The starting design was an 82-residue helical minibinder that laid its third helix across loops and a helix of its target, a thioesterase from Acetobacteraceae.

The target sequence: MTSTEAGNGSCARPPGFRALPLPKGLGVGEPGFHEASGGFDVAARDGKLLAGFVVEPRHCNHVGVCHGGMIATVFDGYLAMAAMFANHLQVPIMPTMSLTVDFLAPGLLGKWIGFSADVLRVTRTVAFVQGLAMVDGEPIARASGLYRRLAADPDGPDTGQLLREFLQADD

The starting binder: DPRFDEVLEQLRRDEDDDDDDDSEEAREYLRQAKQLQKAIKEAMKEYKKLTDKDDKRALRFEILFLYSYYRDVRRDLRAARQ

This is the structural model for those sequences.
């Protein structure tokens, strides 16, 4: 398996990735979960949404290994957005029905963890998405997610199109 | 941005939508909608002050994403009032 956008061993954020600018928490003076966790970066390549982040001390346990929960947090948000990106879904969110993550190897401090996804199926009511997390060309985790499709708002924004505009990407 | 004119017009149409007969559920959705409306308007004010193109593009995404969520909350409010 090859990942065209997996991070490499020298890396800071690869070219083309930008911090995903989700809104801050509403009305309570505290950051929301995306901001509080440090967030993640996104890019568009060949019609697919990619994600990633550089492992920082705030992500790690006491020995410099990224917590599995941080990796799962990124999968949870990213896989849903990948489905919205690929299928032009007109909803702001898709609630998670199921997320399974298999942890294969550690994500070490200072490494770029790159995420890719395959949208396997989108029906009227669900999206099924799988993904890989990679460091230096090696898979460190895999996931599958099942997301509930809420009723579309045909007059509302197309989240996939908004992401393309943010990333300056063609459809 | 032409989308911002549409957003502002919709927010204006939705003002003063209090209903004393609202259930607890509907009152909560209305509270959320008002918070989103305020957040959208404040972000639009900040957008007008920005000069960096990348910052403007990021904030535009935030504004329109908030508006998408606002519309979803307004739909839930209507359903709760049915």
């Amino acid at each position: 398996m090859t990942s065209t956008e997996a991070g490499n061993g020298s890396c800071a954020r690869p070219p083309g990735f930008r911090a995903l600018p989700l809104p801050k928490g509403l009305g309570v003076g505290e950051p929301g979960f995306h901001e509080a966790s440090g967030g993640f970066d996104v890019a568009a390549r060949d019609g697919k949404l990619l994600a990633g982040f550089v492992v920082e001390p705030r992500h790690c346990n006491h020995v410099g290994v990224c917590h599995g929960g941080m990796i799962a947090t990124v999968f949870d948000g990213y896989l849903a957005m990948a489905a919205m990106f690929a299928n032009h879904l007109q909803v702001p969110i898709m609630p998670t029905m199921s997320l399974t993550v298999d942890f294969l190897a550690p994500g070490l401090l200072g490494k770029w963890i790159g995420f890719s996804a395959d949208v396997l199926r989108v029906t009227r009511t669900v999206a099924f998405v799988q993904g890989l997390a990679m460091v230096d060309g090696e898979p460190i985790a895999r996931a599958s997610g099942l997301y509930r499709r809420l009723a579309a708002d045909p007059d509302g924004p197309d989240t996939g199109q908004l992401l393309r505009e943010f990333l300056q990407a063609d459809d | 941005d032409p989308r911002f004119d549409e957003v502002l017009e919709q927010l204006r149409r939705d003002e003063d939508d209090d209903d004393d007969d609202d259930s607890e559920e509907a009152r909560e959705y209305l509270r959320q909608a008002k918070q989103l409306q305020k957040a959208i308007k404040e972000a639009m004010k900040e957008y007008k002050k920005l000069t960096d193109k990348d910052d403007k593009r990021a904030l535009r995404f935030e504004i329109l994403f908030l508006y998408s969520y606002y519309r979803d909350v307004r739909r839930d409010l209507r359903a709760a009032r049915q």

The binder's Phe61 sat among the target's Leu20, Pro21, Leu162, Leu163 and Phe166, and a turn along, Phe65 lay against target Leu22, Pro23 and Pro92. On either side were salt bridges, from binder Arg60 to target Glu165 and from binder Arg71 and Arg75 to target Asp153. All structures and mutation effects were computed, with outcomes judged by interface scores rather than measured in experiments.

The first binder mutant, Gln35Ser, left predicted affinity essentially unchanged. Glutamine had grazed the target's Gly27, and serine hydrogen-bonded to that residue's backbone, but this peripheral bond brought no evident benefit. The starting design remained the parent sequence.

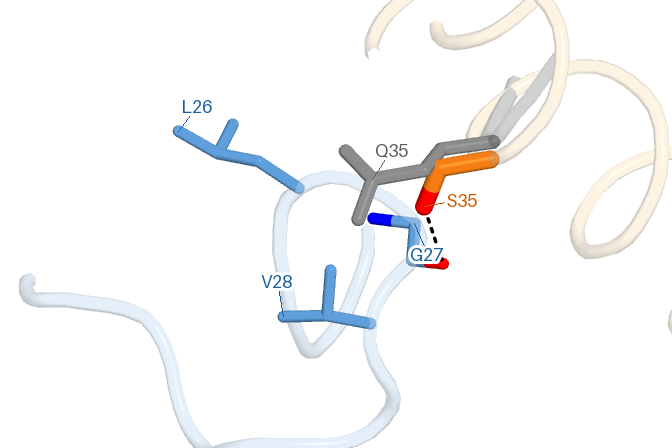
Gln35Ser is shown with the old side chain in gray, the new one in orange, and target Leu26, Gly27 and Val28 in blue. Dashes in these pictures mark polar contacts in a single prediction; the description keeps to bonds found in a majority of the models.

Phe65Tyr scored level with the parent sequence and was not kept. The ring retained its packing against target Leu22, Pro23 and Pro92 and added a hydrogen bond to the Pro92 backbone. Apparently the site accepted a hydroxyl without rewarding it.

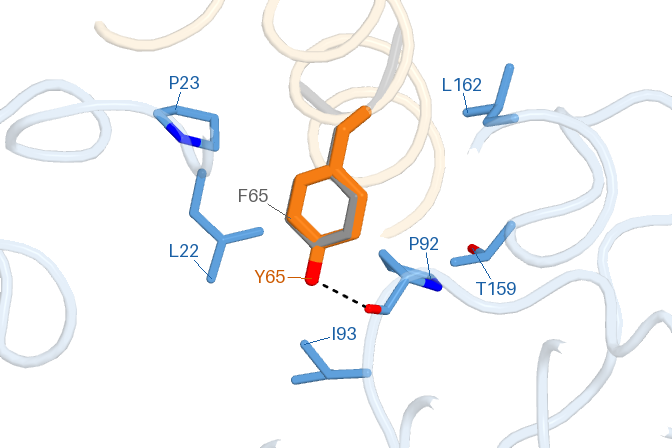
Phe65Tyr is shown beside target Leu22, Pro23 and Pro92.

Glu62Gln with Phe65Glu underperformed severely in silico. The original residues had covered target Pro21, Leu22, Pro23 and Pro92, whereas the mutant could not be placed reliably on the target. A charge on that nonpolar surface was the likely problem, though the two mutations were not separated.

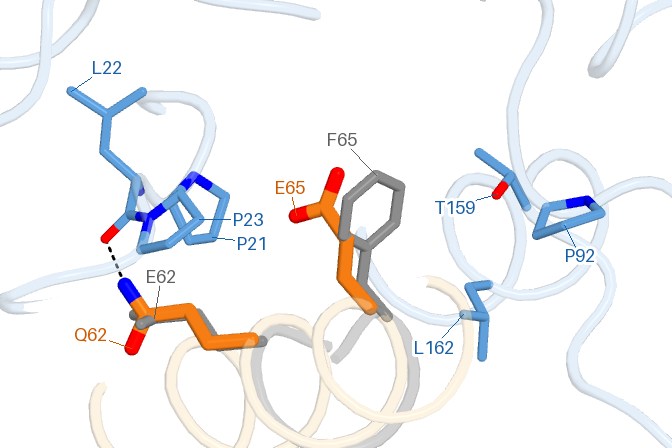
Phe65Glu and Glu62Gln appear with target Pro21, Leu22, Pro23 and Pro92.

With Asp72Gln, predicted affinity increased, and this mutant became the parent sequence. Aspartate had rested on target Pro92, while the longer, neutral glutamine reached Leu150. Elsewhere, binder Glu62 and Leu66 picked up target Pro23 and Leu26, respectively, and binder Ser68 gained a hydrogen bond to the backbone of target Pro157, although Arg75 lost its own to target Ala151. Both the extra reach and the removal of a charge may have helped.

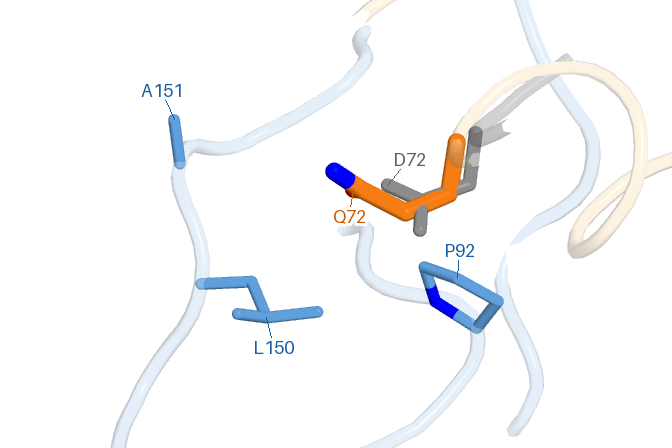
Asp72Gln is drawn with target Pro92, Leu150 and Ala151.

Phe61Leu was inferior by the score. Leucine still touched target Pro21, Leu162 and Phe166 but gave up Leu20 and Leu163. The binder's Phe65 took up some nearby contacts, yet the pocket seemed to need the larger ring to fill it.

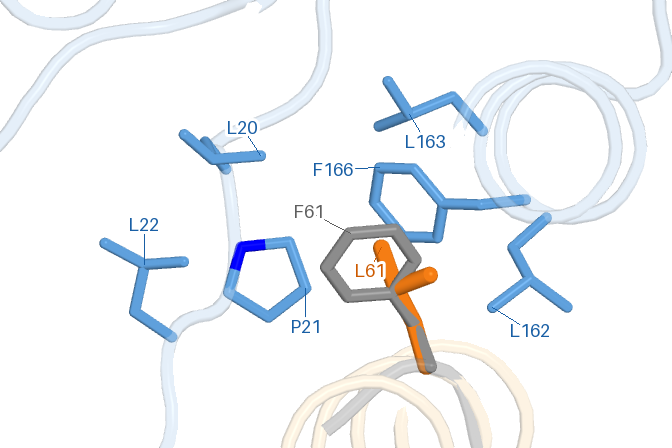
Phe61Leu appears among target Leu20, Pro21, Leu162, Leu163 and Phe166.

The combination of Glu62Arg, Tyr67Ser and Arg71Phe was predicted to diminish binding. Arg62 hydrogen-bonded to the backbone of target Pro21 but packed less broadly than glutamate had. Ser67 let go of target Pro157, and Phe71 settled there at the expense of the salt bridge to target Asp153. Any of these losses could have contributed.

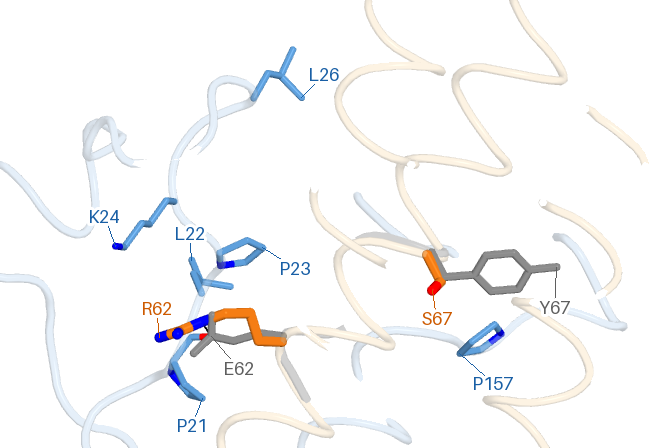
Glu62Arg and Tyr67Ser are shown with target Pro21, Pro23, Lys24 and Pro157.

When Leu64Glu, Phe65Tyr and Tyr67Trp were combined, predicted affinity fell sharply, and no dependable binding arrangement emerged. Since Phe65Tyr alone had been tolerated earlier, suspicion fell on the charge replacing Leu64, which had lain against target Pro157 and Leu162, or on the added bulk of Trp67.

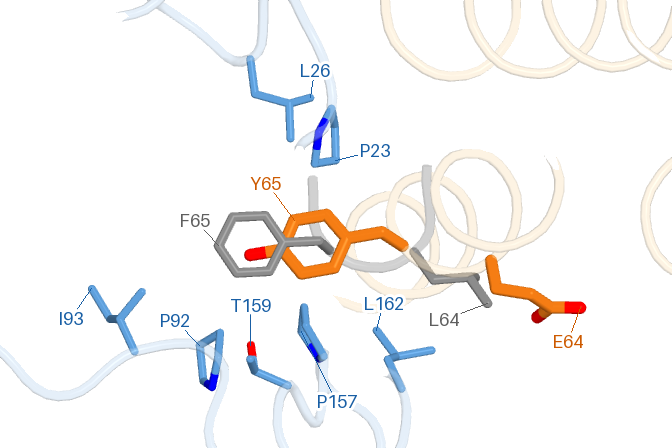
Phe65Tyr and Leu64Glu are drawn with target Pro23, Pro92, Pro157 and Leu162.

Gln32Arg made no appreciable difference to the score and was set aside. Neither side chain touched the target consistently. Some contacts elsewhere lapsed, including the hydrogen bond from binder Ser68 to target Pro157, which suggested that this bond was dispensable.

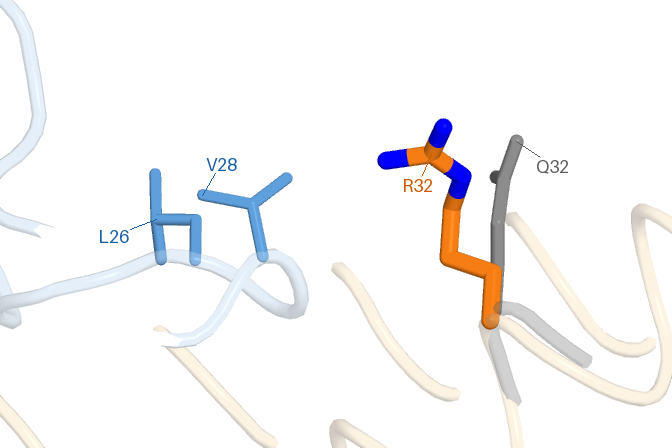
Gln32Arg appears with target Leu26 and Val28.

Ala58Leu was far inferior by the score. Leucine kept alanine's contact with target Pro21 and added Phe166, but the binder's Phe61 lost touch with target Leu20. The larger side chain may have acted as a wedge, keeping the neighboring ring from seating fully.

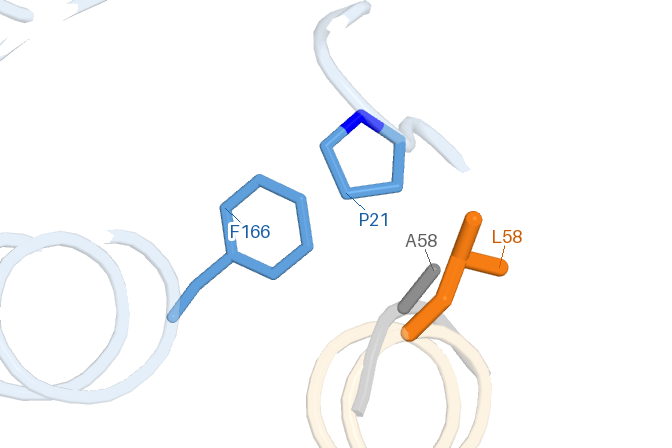
Ala58Leu is shown beside target Pro21 and Phe166.

Ser68Trp brought a large decrease in predicted affinity. Serine had touched target Pro92 and Pro157, and tryptophan also reached Ile93 and Gly156 and hydrogen-bonded to Asp153. However, binder Phe61, Phe65 and Tyr67 parted from target Leu20, Leu22 and Pro157, respectively. Local gains seemed to come at the cost of the fit along the helix.

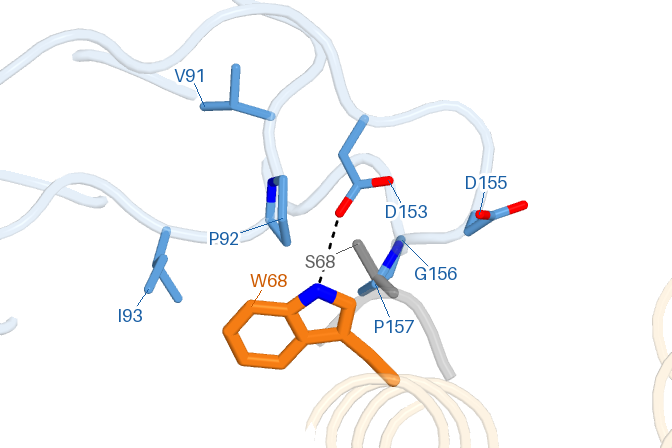
Ser68Trp is drawn among target Pro92, Ile93, Asp153, Gly156 and Pro157.

Arg57Leu with Gln72Phe performed on a par with the parent sequence in silico and was not adopted. Leu57 removed a like-charge encounter with target Arg18 and moved from target Phe166 to Gln168. Phe72 spread beyond target Leu150 onto residues including Val91 and Pro92, while binder Arg75 lost its salt bridge to target Asp153. Gains and losses may have cancelled.

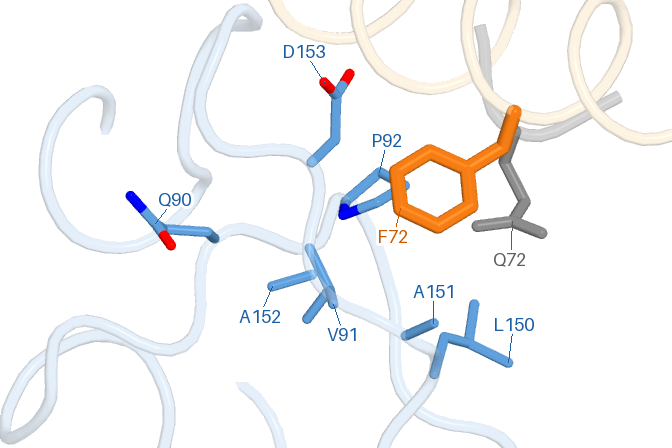
Gln72Phe appears with target Val91, Pro92, Leu150, Ala151 and Asp153.

The mutant carrying Phe61Val, Leu66Gln and Ser68Asn underperformed by a wide margin in silico. Val61 retained only Pro21 and Phe166 of the target pocket, and Gln66 lost target Leu26. A new hydrogen bond from Asn68 to target Thr159 did not compensate. An underfilled pocket fitted the Phe61Leu result, though the blame could not be apportioned.

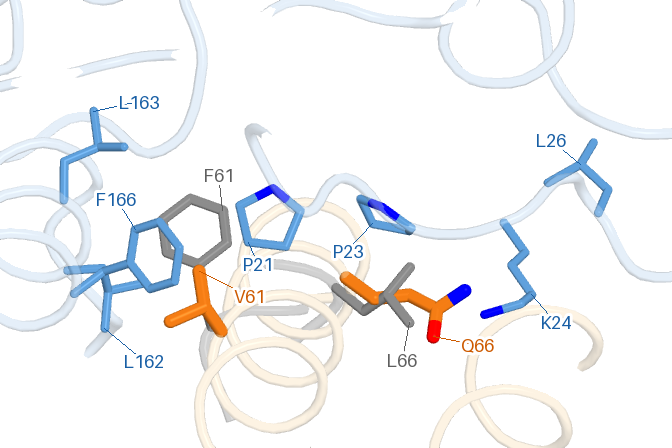
Phe61Val and Leu66Gln are shown with target Pro21, Pro23, Leu26 and Phe166.

Arg57Trp was predicted to diminish binding greatly. Where arginine had leaned on target Phe166, tryptophan also claimed Leu20, Pro21, Leu162 and Leu163, the pocket used by binder Phe61. The binder shifted, and its Phe61 and Phe65 lost target Leu20 and Leu22, respectively, as though the new ring were competing for the site.

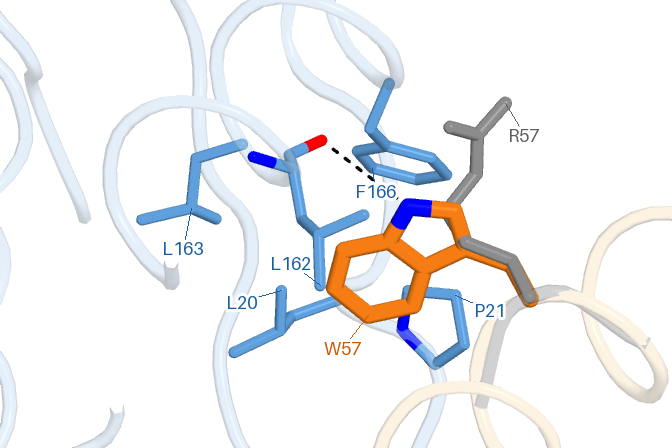
Arg57Trp is shown with target Leu20, Pro21, Leu162, Leu163 and Phe166, the old binder overlaid on the new pose.

Gln35Arg with Leu66Met outperformed the parent sequence in silico, and both mutations were carried forward. Arg35 brushed target Leu26 and Val28 as well as Gly27, while methionine lay against target Pro23 and Leu26 just as leucine had. Such small contact changes did not explain the gain.

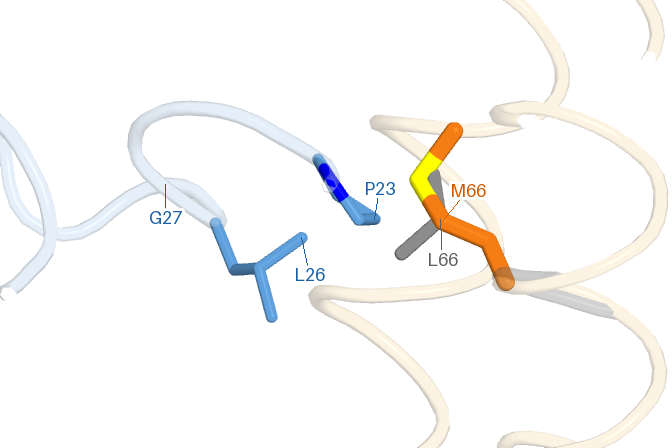
Leu66Met appears beside target Pro23, Leu26 and Gly27.

Together, Glu42Asp, Ser68Gly and Tyr69Leu were predicted to boost binding, and this mutant became the parent sequence. Position 42 had no lasting target contact before or after, and Leu69 met target Ile93 as tyrosine had. Gly68 gave up serine's hydrogen bond and only skimmed target Pro92 and Pro157. Less bulk may have eased the fit, but no single mutation could be credited.

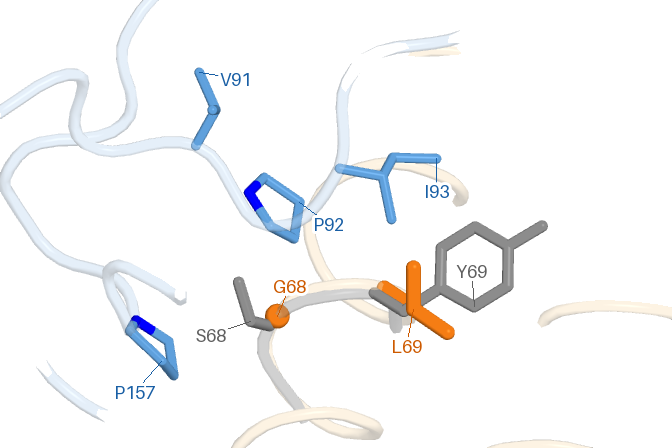
Ser68Gly and Tyr69Leu are drawn with target Val91, Pro92, Ile93 and Pro157.

For Arg57Gln with Phe65Met, predicted affinity decreased. Gln57 stayed on target Phe166 and added hydrogen bonds to its backbone and to target Arg18. Met65, however, kept only target Thr159, abandoning Leu22, Pro23 and Ile93. The lost ring packing probably outweighed the new polar bonds.

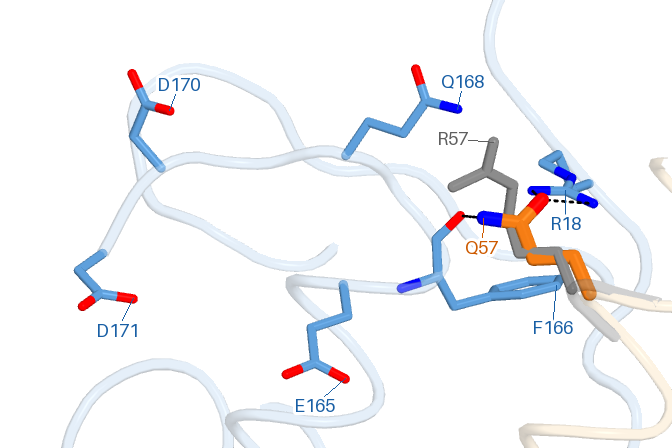
Arg57Gln is shown with target Arg18, Glu165, Phe166 and Gln168.

A mutant combining Arg3His, Arg57Tyr and Tyr67Val proved greatly inferior by the score. His3 lost arginine's glancing contacts with target Pro157, Leu162 and Glu165, and Tyr57 merely grazed target Phe166, where arginine had packed. Val67 kept target Pro157, but binder Arg71 slipped off target Asp155. These modest changes did not clearly account for so large a drop.

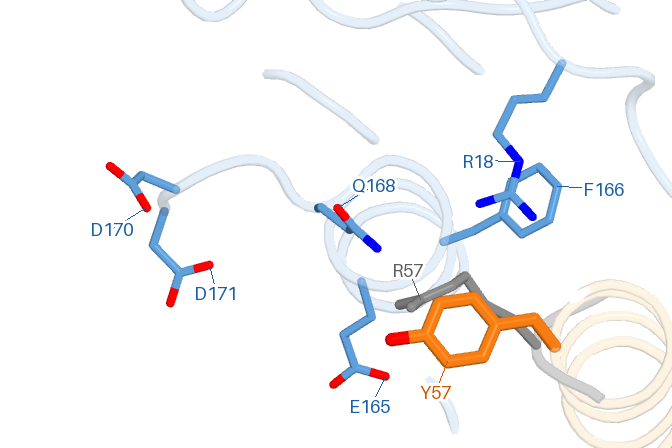
Arg57Tyr appears with target Arg18, Glu165 and Phe166.

The best design thus carried Gln35Arg, Glu42Asp, Leu66Met, Ser68Gly, Tyr69Leu and Asp72Gln. It was far superior to the starting design by the score, and its interface was predicted with confidence.

Its sequence: DPRFDEVLEQLRRDEDDDDDDDSEEAREYLRQAKRLQKAIKDAMKEYKKLTDKDDKRALRFEILFMYGLYRQVRRDLRAARQ

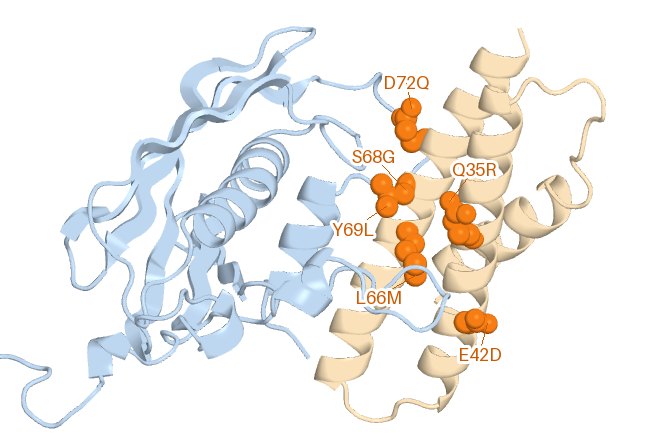
The whole final complex shows the target in pale blue and the binder in pale orange, with side chains that differ from the start as orange spheres.

Overall, the predictions favored a binder helix anchored by two aromatic rings: Phe61 in the pocket of target Leu20, Pro21, Leu162, Leu163 and Phe166, and phenylalanine or tyrosine at 65 against target Leu22 and Pro23. Every mutant in which position 61 lost target Leu20 underperformed. Around these anchors, the best design placed Leu64, Met66, Tyr67 and Leu69 on nonpolar target surface, with small residues at 58 and 68 and neutral glutamine in place of aspartate at 72. Complementary charges lined the edges, pairing binder Arg60 with target Glu165, binder Glu62 with target Lys24, and binder Arg71 and Arg75 with target Asp153.

The predictions disfavored a smaller side chain at 61, bulk at 58 or 68, and a large aromatic ring at 57. On the less direct evidence of combined mutants, they also argued against negative charge at 64 or 65. Extra contacts and hydrogen bonds counted for little when they came at the expense of the two central rings.